# Substitutions in a nanobody directed at a thioredoxin

The target was thiol reductase thioredoxin from Pseudomonadota.

Target sequence: MTMPDSVIPERSELDDSQGPTVVEFGTPWCGYCKAAQPLIDEVIGQASGVWHVRVEDGKGKRLGRSYQVRLWPTLIFLKDGQEQARCVRPESRQALETALERILHNDS

Starting nanobody, numbered sequentially along the chain: EVQLVESGGGLVQPGRSLTLSCAASGFTARNYVVGWYRQAPGKQRELVAAIGRVRTDYADSVKGRFTISRDNAKNSIYLQMNSLRPEDTALYYCAAESYYGELDYWGQGTQVTVSS

All structures and outcomes described here were computed, and none was measured by experiment.

## The CDR2 and CDR3 loops

The first variant combined R55L and Y100M. In CDR2, binder Arg55 had formed salt bridges with target Glu10 and Glu13 and rested against Val7. In CDR3, Tyr100 had hydrogen-bonded to target Glu24 and Gln37 while lying against Glu24 to Pro28, Cys33, and Arg54 to Glu56. The pair was expected to weaken the complex. No reliable pose emerged, but leucine cannot form salt bridges and methionine lacks tyrosine's ring and hydroxyl, so either loss may have mattered.

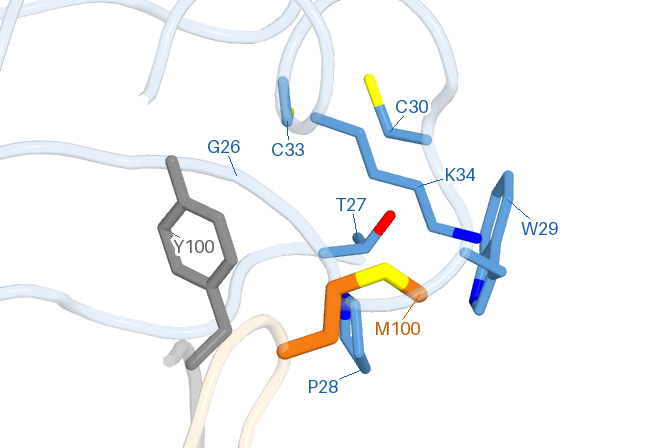
Y100M is laid onto the earlier design's pose near target Gly26, Pro28 and Cys33, with the old side chain gray, the new one orange and target residues blue. Here and below, any dashes link polar atoms that lie close in one sampled model; only those that persist from model to model count as bonds in the text.

R55H changed only the arginine that had paired with target Glu10 and Glu13. With this substitution, the target was predicted to be held about as tightly as before, and the starting design was retained. The histidine could not be placed with confidence. Since histidine is shorter than arginine and mostly uncharged, the result suggested that the salt bridges were not indispensable.

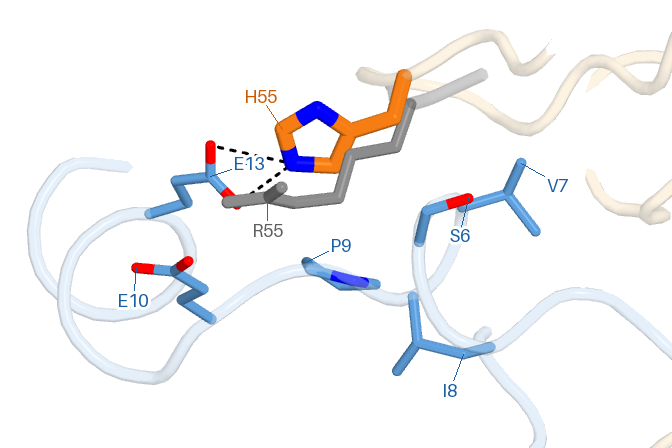
R55H is shown with target Val7, Glu10 and Glu13.

Y99L and Y100E replaced adjacent binder tyrosines, of which Tyr99 had touched target Pro28 and Tyr100 had filled the site around target Glu24. In predicted binding, the advantage went to the starting design. The variant's pose was uncertain. A carboxylate near target Glu24 could have been repelled, although the removal of two aromatic rings was also a plausible cause.

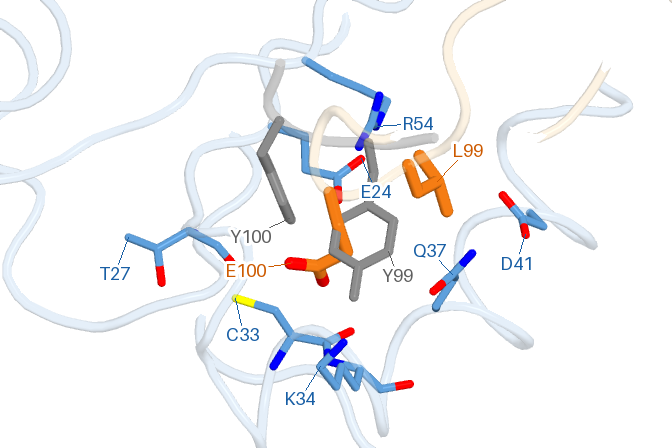
Y99L and Y100E are shown with target Glu24, Gln37 and Arg54.

Y32H in CDR1 and S98R in CDR3 altered residues that had made no persistent contact with the target. With both made, the nanobody was predicted to bind better, and this variant became the best design so far. His32 and Arg98 only grazed target Arg54, but binder Tyr99 now lay against that arginine, and framework Tyr37 reached target Met3. The benefit may therefore have been indirect, through a shift in neighboring residues, and could not be assigned to either substitution.

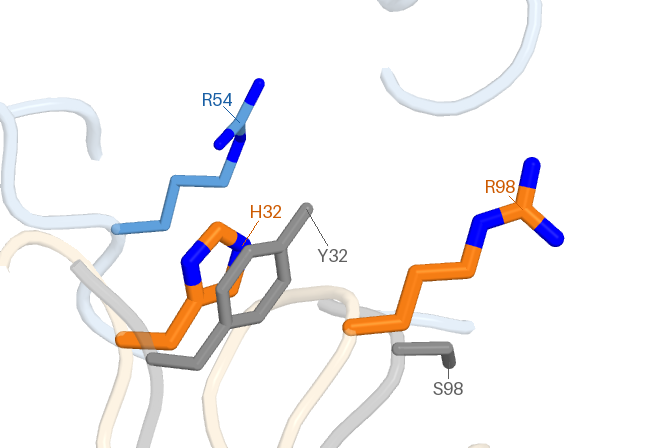
Y32H and S98R are shown beside target Arg54.

The next variant carried D57R and G101P. Binder Asp57 had hydrogen-bonded to target Ser6, and Gly101 had shared a backbone hydrogen bond with target Met3. These substitutions were expected to weaken the complex greatly, and no dependable pose was obtained. Proline has no amide hydrogen and restricts the backbone, so it may have disrupted the pairing with Met3. The long arginine may also have fitted poorly beside Ser6.

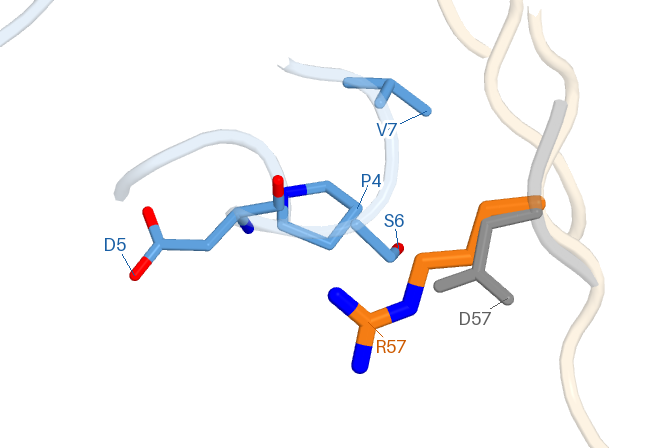
D57R is laid onto the earlier design's pose near target Pro4, Asp5 and Ser6.

R55G and Y99F removed the binder side chain that had met target Val7, Glu10 and Glu13, along with the hydroxyl of a tyrosine lying against target Gln37 and Arg54. Were they adopted, the target would be held far more weakly, according to the prediction. Without a trustworthy structure, the cause remained open. Glycine may have sacrificed packing or loop stiffness that histidine could preserve, or the Tyr99 hydroxyl may have been useful.

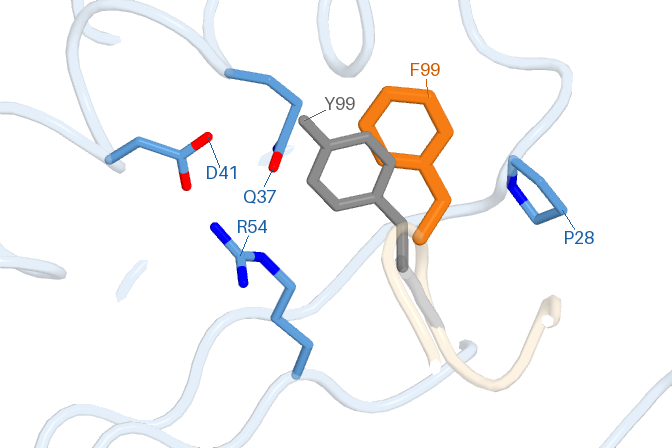
Y99F is shown with target Pro28, Gln37 and Arg54.

## Along the target's N-terminal segment

L103Y replaced a CDR3 leucine that had rested along target Met1, Thr2 and Met3 and formed a backbone hydrogen bond with Met1. The computed comparison of binding favored the best design so far. Although the tyrosine's position was unresolved, a larger, more rigid side chain with a polar tip probably suited these methionines less well than leucine did.

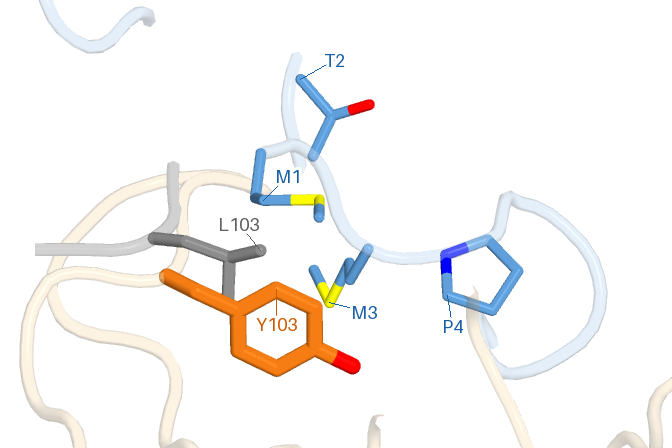
L103Y is shown against target Met1, Thr2 and Met3.

D57S and E97D shortened two acidic binder residues. Asp57 had both touched and hydrogen-bonded to target Ser6, whereas Glu97 had only brushed target Met3 and Arg54. With the two substitutions, the nanobody was predicted to bind better, and both were carried forward alongside Y32H and S98R. Ser57 kept the hydrogen bond to Ser6, and Asp97 had no lasting target contact. A neutral serine may have supplied that bond without the cost of stripping water from a carboxylate, but an effect of Asp97 on CDR3 could not be excluded.

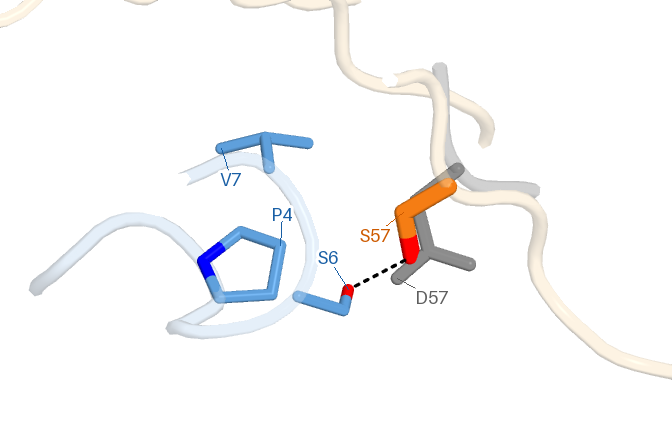
D57S is shown with target Pro4, Ser6 and Val7.

## CDR1, CDR3 and the target's strands

R30W and H32Q both fell in CDR1, where Arg30 had lain against target Trp51 and His32 had lightly touched target Arg54. Together they were expected to weaken the complex substantially. Trp30 met target Val50 instead, while Gln32 remained marginal. Binder Tyr37 gained a hydrogen bond to the backbone of target Thr2, but binder Asn31, Tyr37 and Arg55 lost packing against target His52, Met3 and Glu13, respectively. Such scattered losses suggested that the nanobody had settled less favorably on the target.

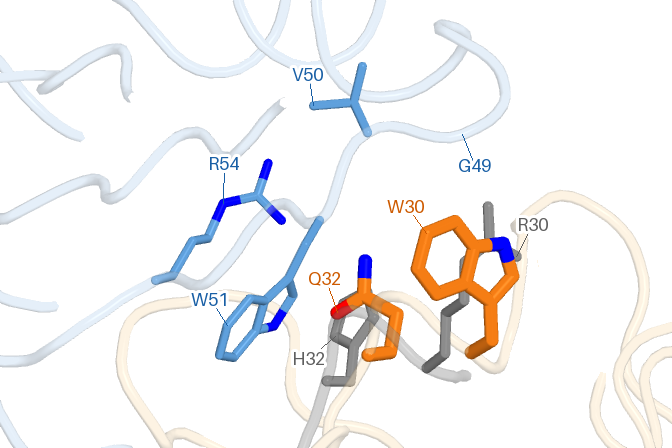
R30W and H32Q are shown with target Val50, Trp51 and Arg54.

N31L and V33Y changed the same loop. Asn31 had touched target His52 and hydrogen-bonded to its backbone, and Val33 had contacted target Met3 and Val7. With this pair, the target was predicted to be held about equally tightly, so neither was kept. Tyr33 additionally reached target Ile8 and Arg54, bonding to the latter's backbone, but Leu31 had no stable contact. Other contacts were traded, with binder His32 gaining target His52 and binder Arg53 losing target Trp51, for example. The gains and losses appeared to cancel.

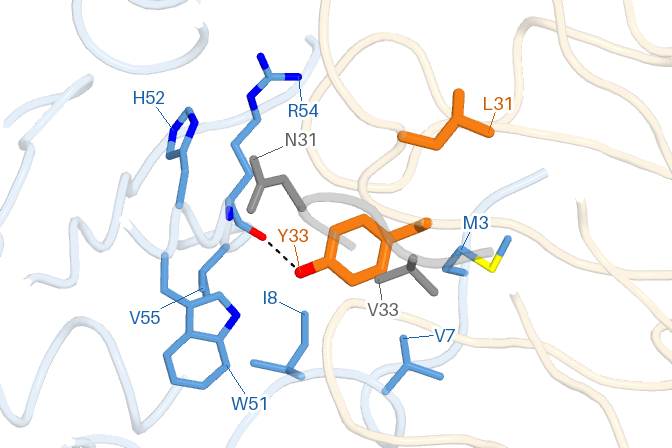
N31L and V33Y are shown with target Met3, Ile8, His52 and Arg54.

Y100W enlarged the CDR3 residue whose ring had sat among the target's strands and which had hydrogen-bonded to target Glu24 and Gln37. In predicted binding, the best design so far held a large advantage. Tryptophan retained most of the packing but lost both hydrogen bonds and the contact with target Cys33, and binder Tyr99 came away from target Pro28. Aromatic bulk alone thus seemed insufficient for a site that probably relied on tyrosine's size and hydroxyl.

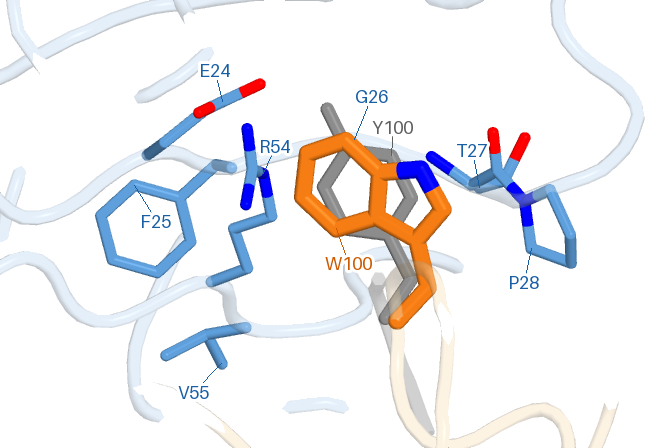
Y100W is shown among target Glu24, Phe25, Pro28 and Arg54.

V34M was paired with Y99S. Binder Val34 had scarcely reached target Met3, while Tyr99 had spanned target Pro28, Gln37 and Arg54. When both were made, the nanobody was predicted to bind worse. Met34 stayed peripheral, Ser99 formed hydrogen bonds with target Gln37 and Arg54, and binder Tyr100 lost its own bond to Gln37. The new polar contacts apparently did not repay the loss of that bond and of the ring, although Met34 may also have contributed.

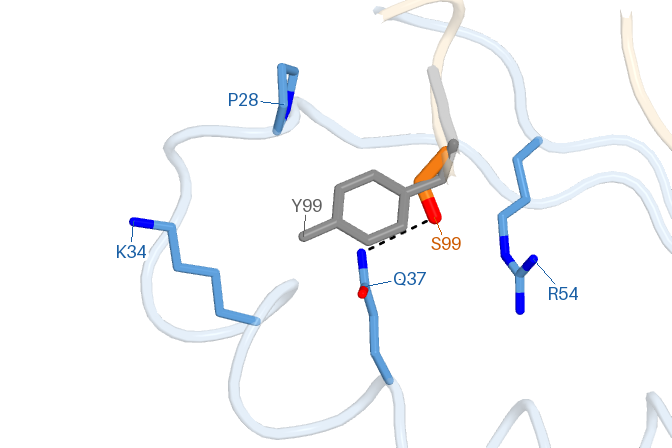
Y99S is shown with target Pro28, Gln37 and Arg54.

## Around target Trp51 and Met3

R53L and R55W exchanged two CDR2 arginines for hydrophobic residues. Arg53 had lain against target Trp51 and Val53. Arg55 had touched target Val7, bonded to the backbone of Ser6 and paired with Glu10 and Glu13. The combination was expected to weaken the complex severely, and it yielded no reliable pose. Given that histidine had been tolerated at position 55, lost salt bridges were an incomplete explanation, and tryptophan's bulk or the removal of Arg53 may have added to the cost.

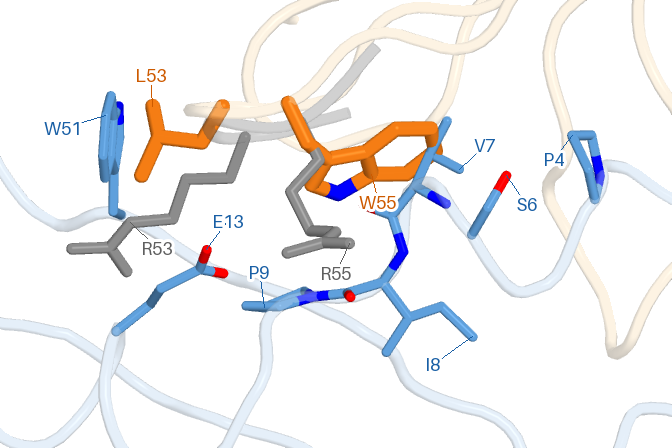
R53L and R55W are laid onto the earlier design's pose near target Val7, Glu13 and Trp51.

V54K and L103F replaced binder Val54, which had touched target Trp51, and Leu103, which had lined target Met1 to Met3. Were they adopted, the modelled hold on the target would be weaker. Lys54 contacted target Glu13 rather than Trp51, without a salt bridge. Phe103 kept the backbone bond to target Met1 but lost Thr2, and binder Tyr37 and Tyr99 lost target Met3 and Arg54, respectively, despite some new contacts elsewhere. As with L103Y, a ring at position 103 may have fitted poorly, though the lysine's effect could not be separated.

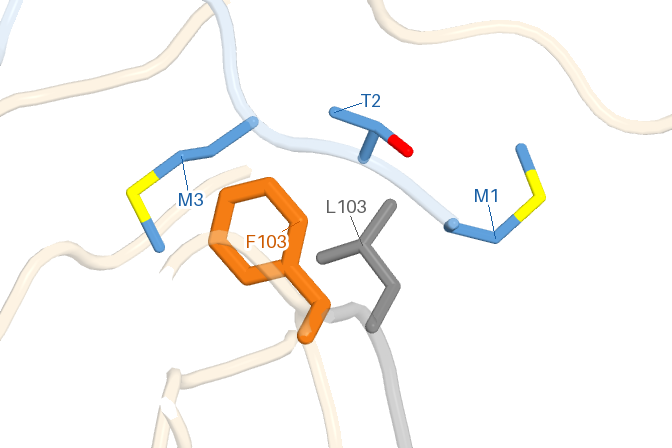
L103F is shown against target Met1, Thr2 and Met3.

V33L and L103H altered two binder residues that had shared target Met3, with Val33 also touching target Val7 and Leu103 also touching target Met1 and Thr2. Predicted binding favored the best design so far. Leu33 added target Ile8, His103 preserved the leucine's contacts, and only the contact between binder Tyr37 and target Met3 disappeared. These changes did not readily explain the result, although polar histidine may have been a poorer partner for the methionines.

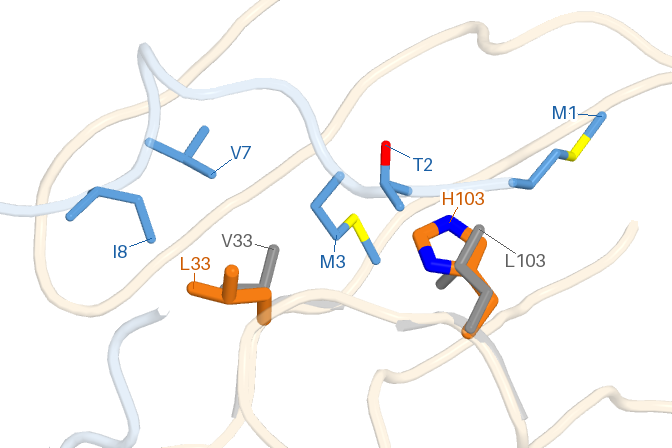
V33L and L103H are shown with target Met1, Met3, Val7 and Ile8.

## Contacts with target Ser6, Pro28 and Val7

S57A removed the hydroxyl from the binder serine that had hydrogen-bonded to target Ser6. With this substitution, the nanobody was predicted to bind about equally well, and serine was retained. Alanine made only glancing contact with target Pro4, Ser6 and Val7. The hydrogen bond therefore seemed to contribute little, and a small, uncharged side chain appeared sufficient.

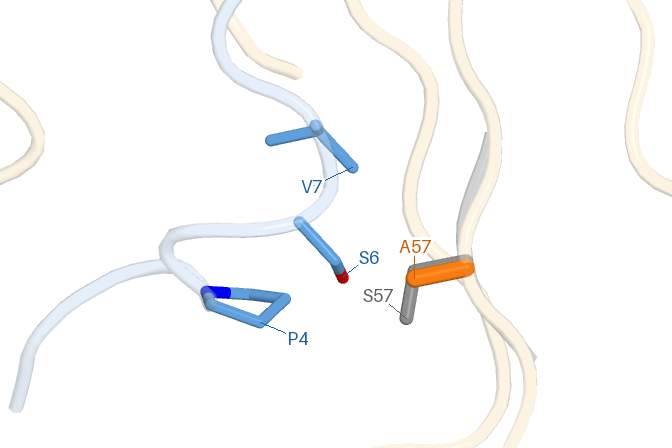
S57A is shown with target Pro4, Ser6 and Val7.

Y99D put a short acidic side chain in place of the binder ring that had covered target Pro28, Gln37 and Arg54. It was expected to weaken the complex greatly, and the aspartate could not be reliably positioned. Any attraction to target Arg54 was presumably outweighed by lost packing and the cost of partly burying a charge, which agreed with the earlier result for the variant containing Y99S.

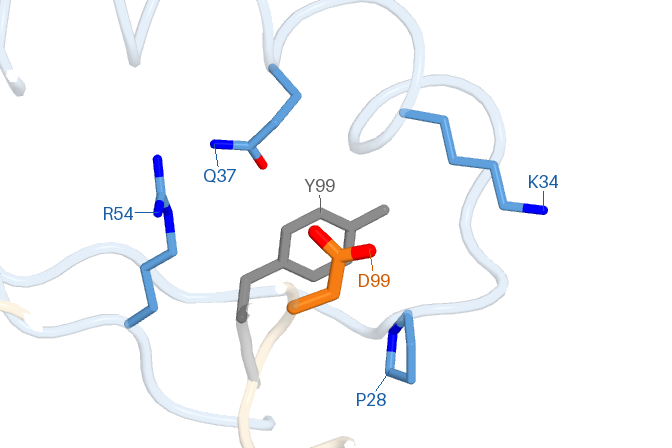
Y99D is shown with target Pro28, Lys34, Gln37 and Arg54.

V33M lengthened the CDR1 side chain that had rested against target Met3 and Val7. With it, the target was predicted to be held more tightly, and the substitution was kept. Met33 touched the same target residues, while binder Tyr37 lost its contact with Met3, so the contacts alone did not account for the gain. A flexible, unbranched methionine may have filled this nonpolar space more closely than valine.

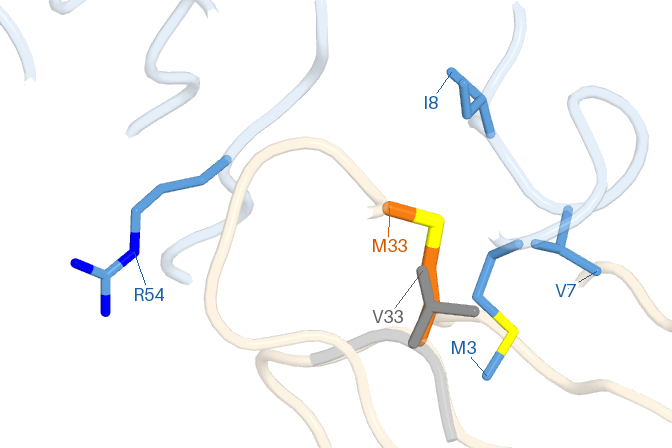
V33M is shown with target Met3, Val7, Ile8 and Arg54.

## The interface as a whole

The best design overall carried Y32H, V33M, D57S, E97D and S98R. It was predicted to bind far better than the starting nanobody, and its interface was modelled with confidence.

Final sequence: EVQLVESGGGLVQPGRSLTLSCAASGFTARNHMVGWYRQAPGKQRELVAAIGRVRTSYADSVKGRFTISRDNAKNSIYLQMNSLRPEDTALYYCAADRYYGELDYWGQGTQVTVSS

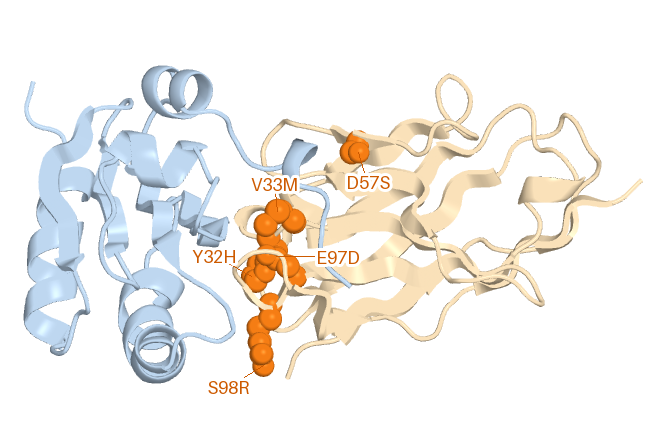
The final complex is shown with the target pale blue, the binder pale orange and the side chains that differ from the start as orange spheres.

The predictions favored a binder anchored through CDR3. Tyr100 combined broad packing with hydrogen bonds to target Glu24 and Gln37 and a backbone bond to target Arg54, and even tryptophan could not replace it. Tyr99 supplied a ring across target Pro28, Gln37 and Arg54. Gly101 and Leu103 paired with the backbone of target Met3 and Met1, while framework Tyr37 and Trp106 flanked target Met1 and binder Leu47 and Ala50 met target Pro4.

Around this core, the predictions favored methionine at binder position 33 and a small, neutral residue at 57. His32 with Arg98 was supported only as a pair, and Asp97 only alongside Ser57. Binder Arg53 suited target Trp51 and binder Arg55 suited target Glu10 and Glu13, although histidine was tolerated at 55. The predictions disfavored replacing either anchoring tyrosine, placing a ring at 103 and, on the evidence of paired substitutions only, putting proline at 101, tryptophan at 30, or glycine or a hydrophobic residue at 55.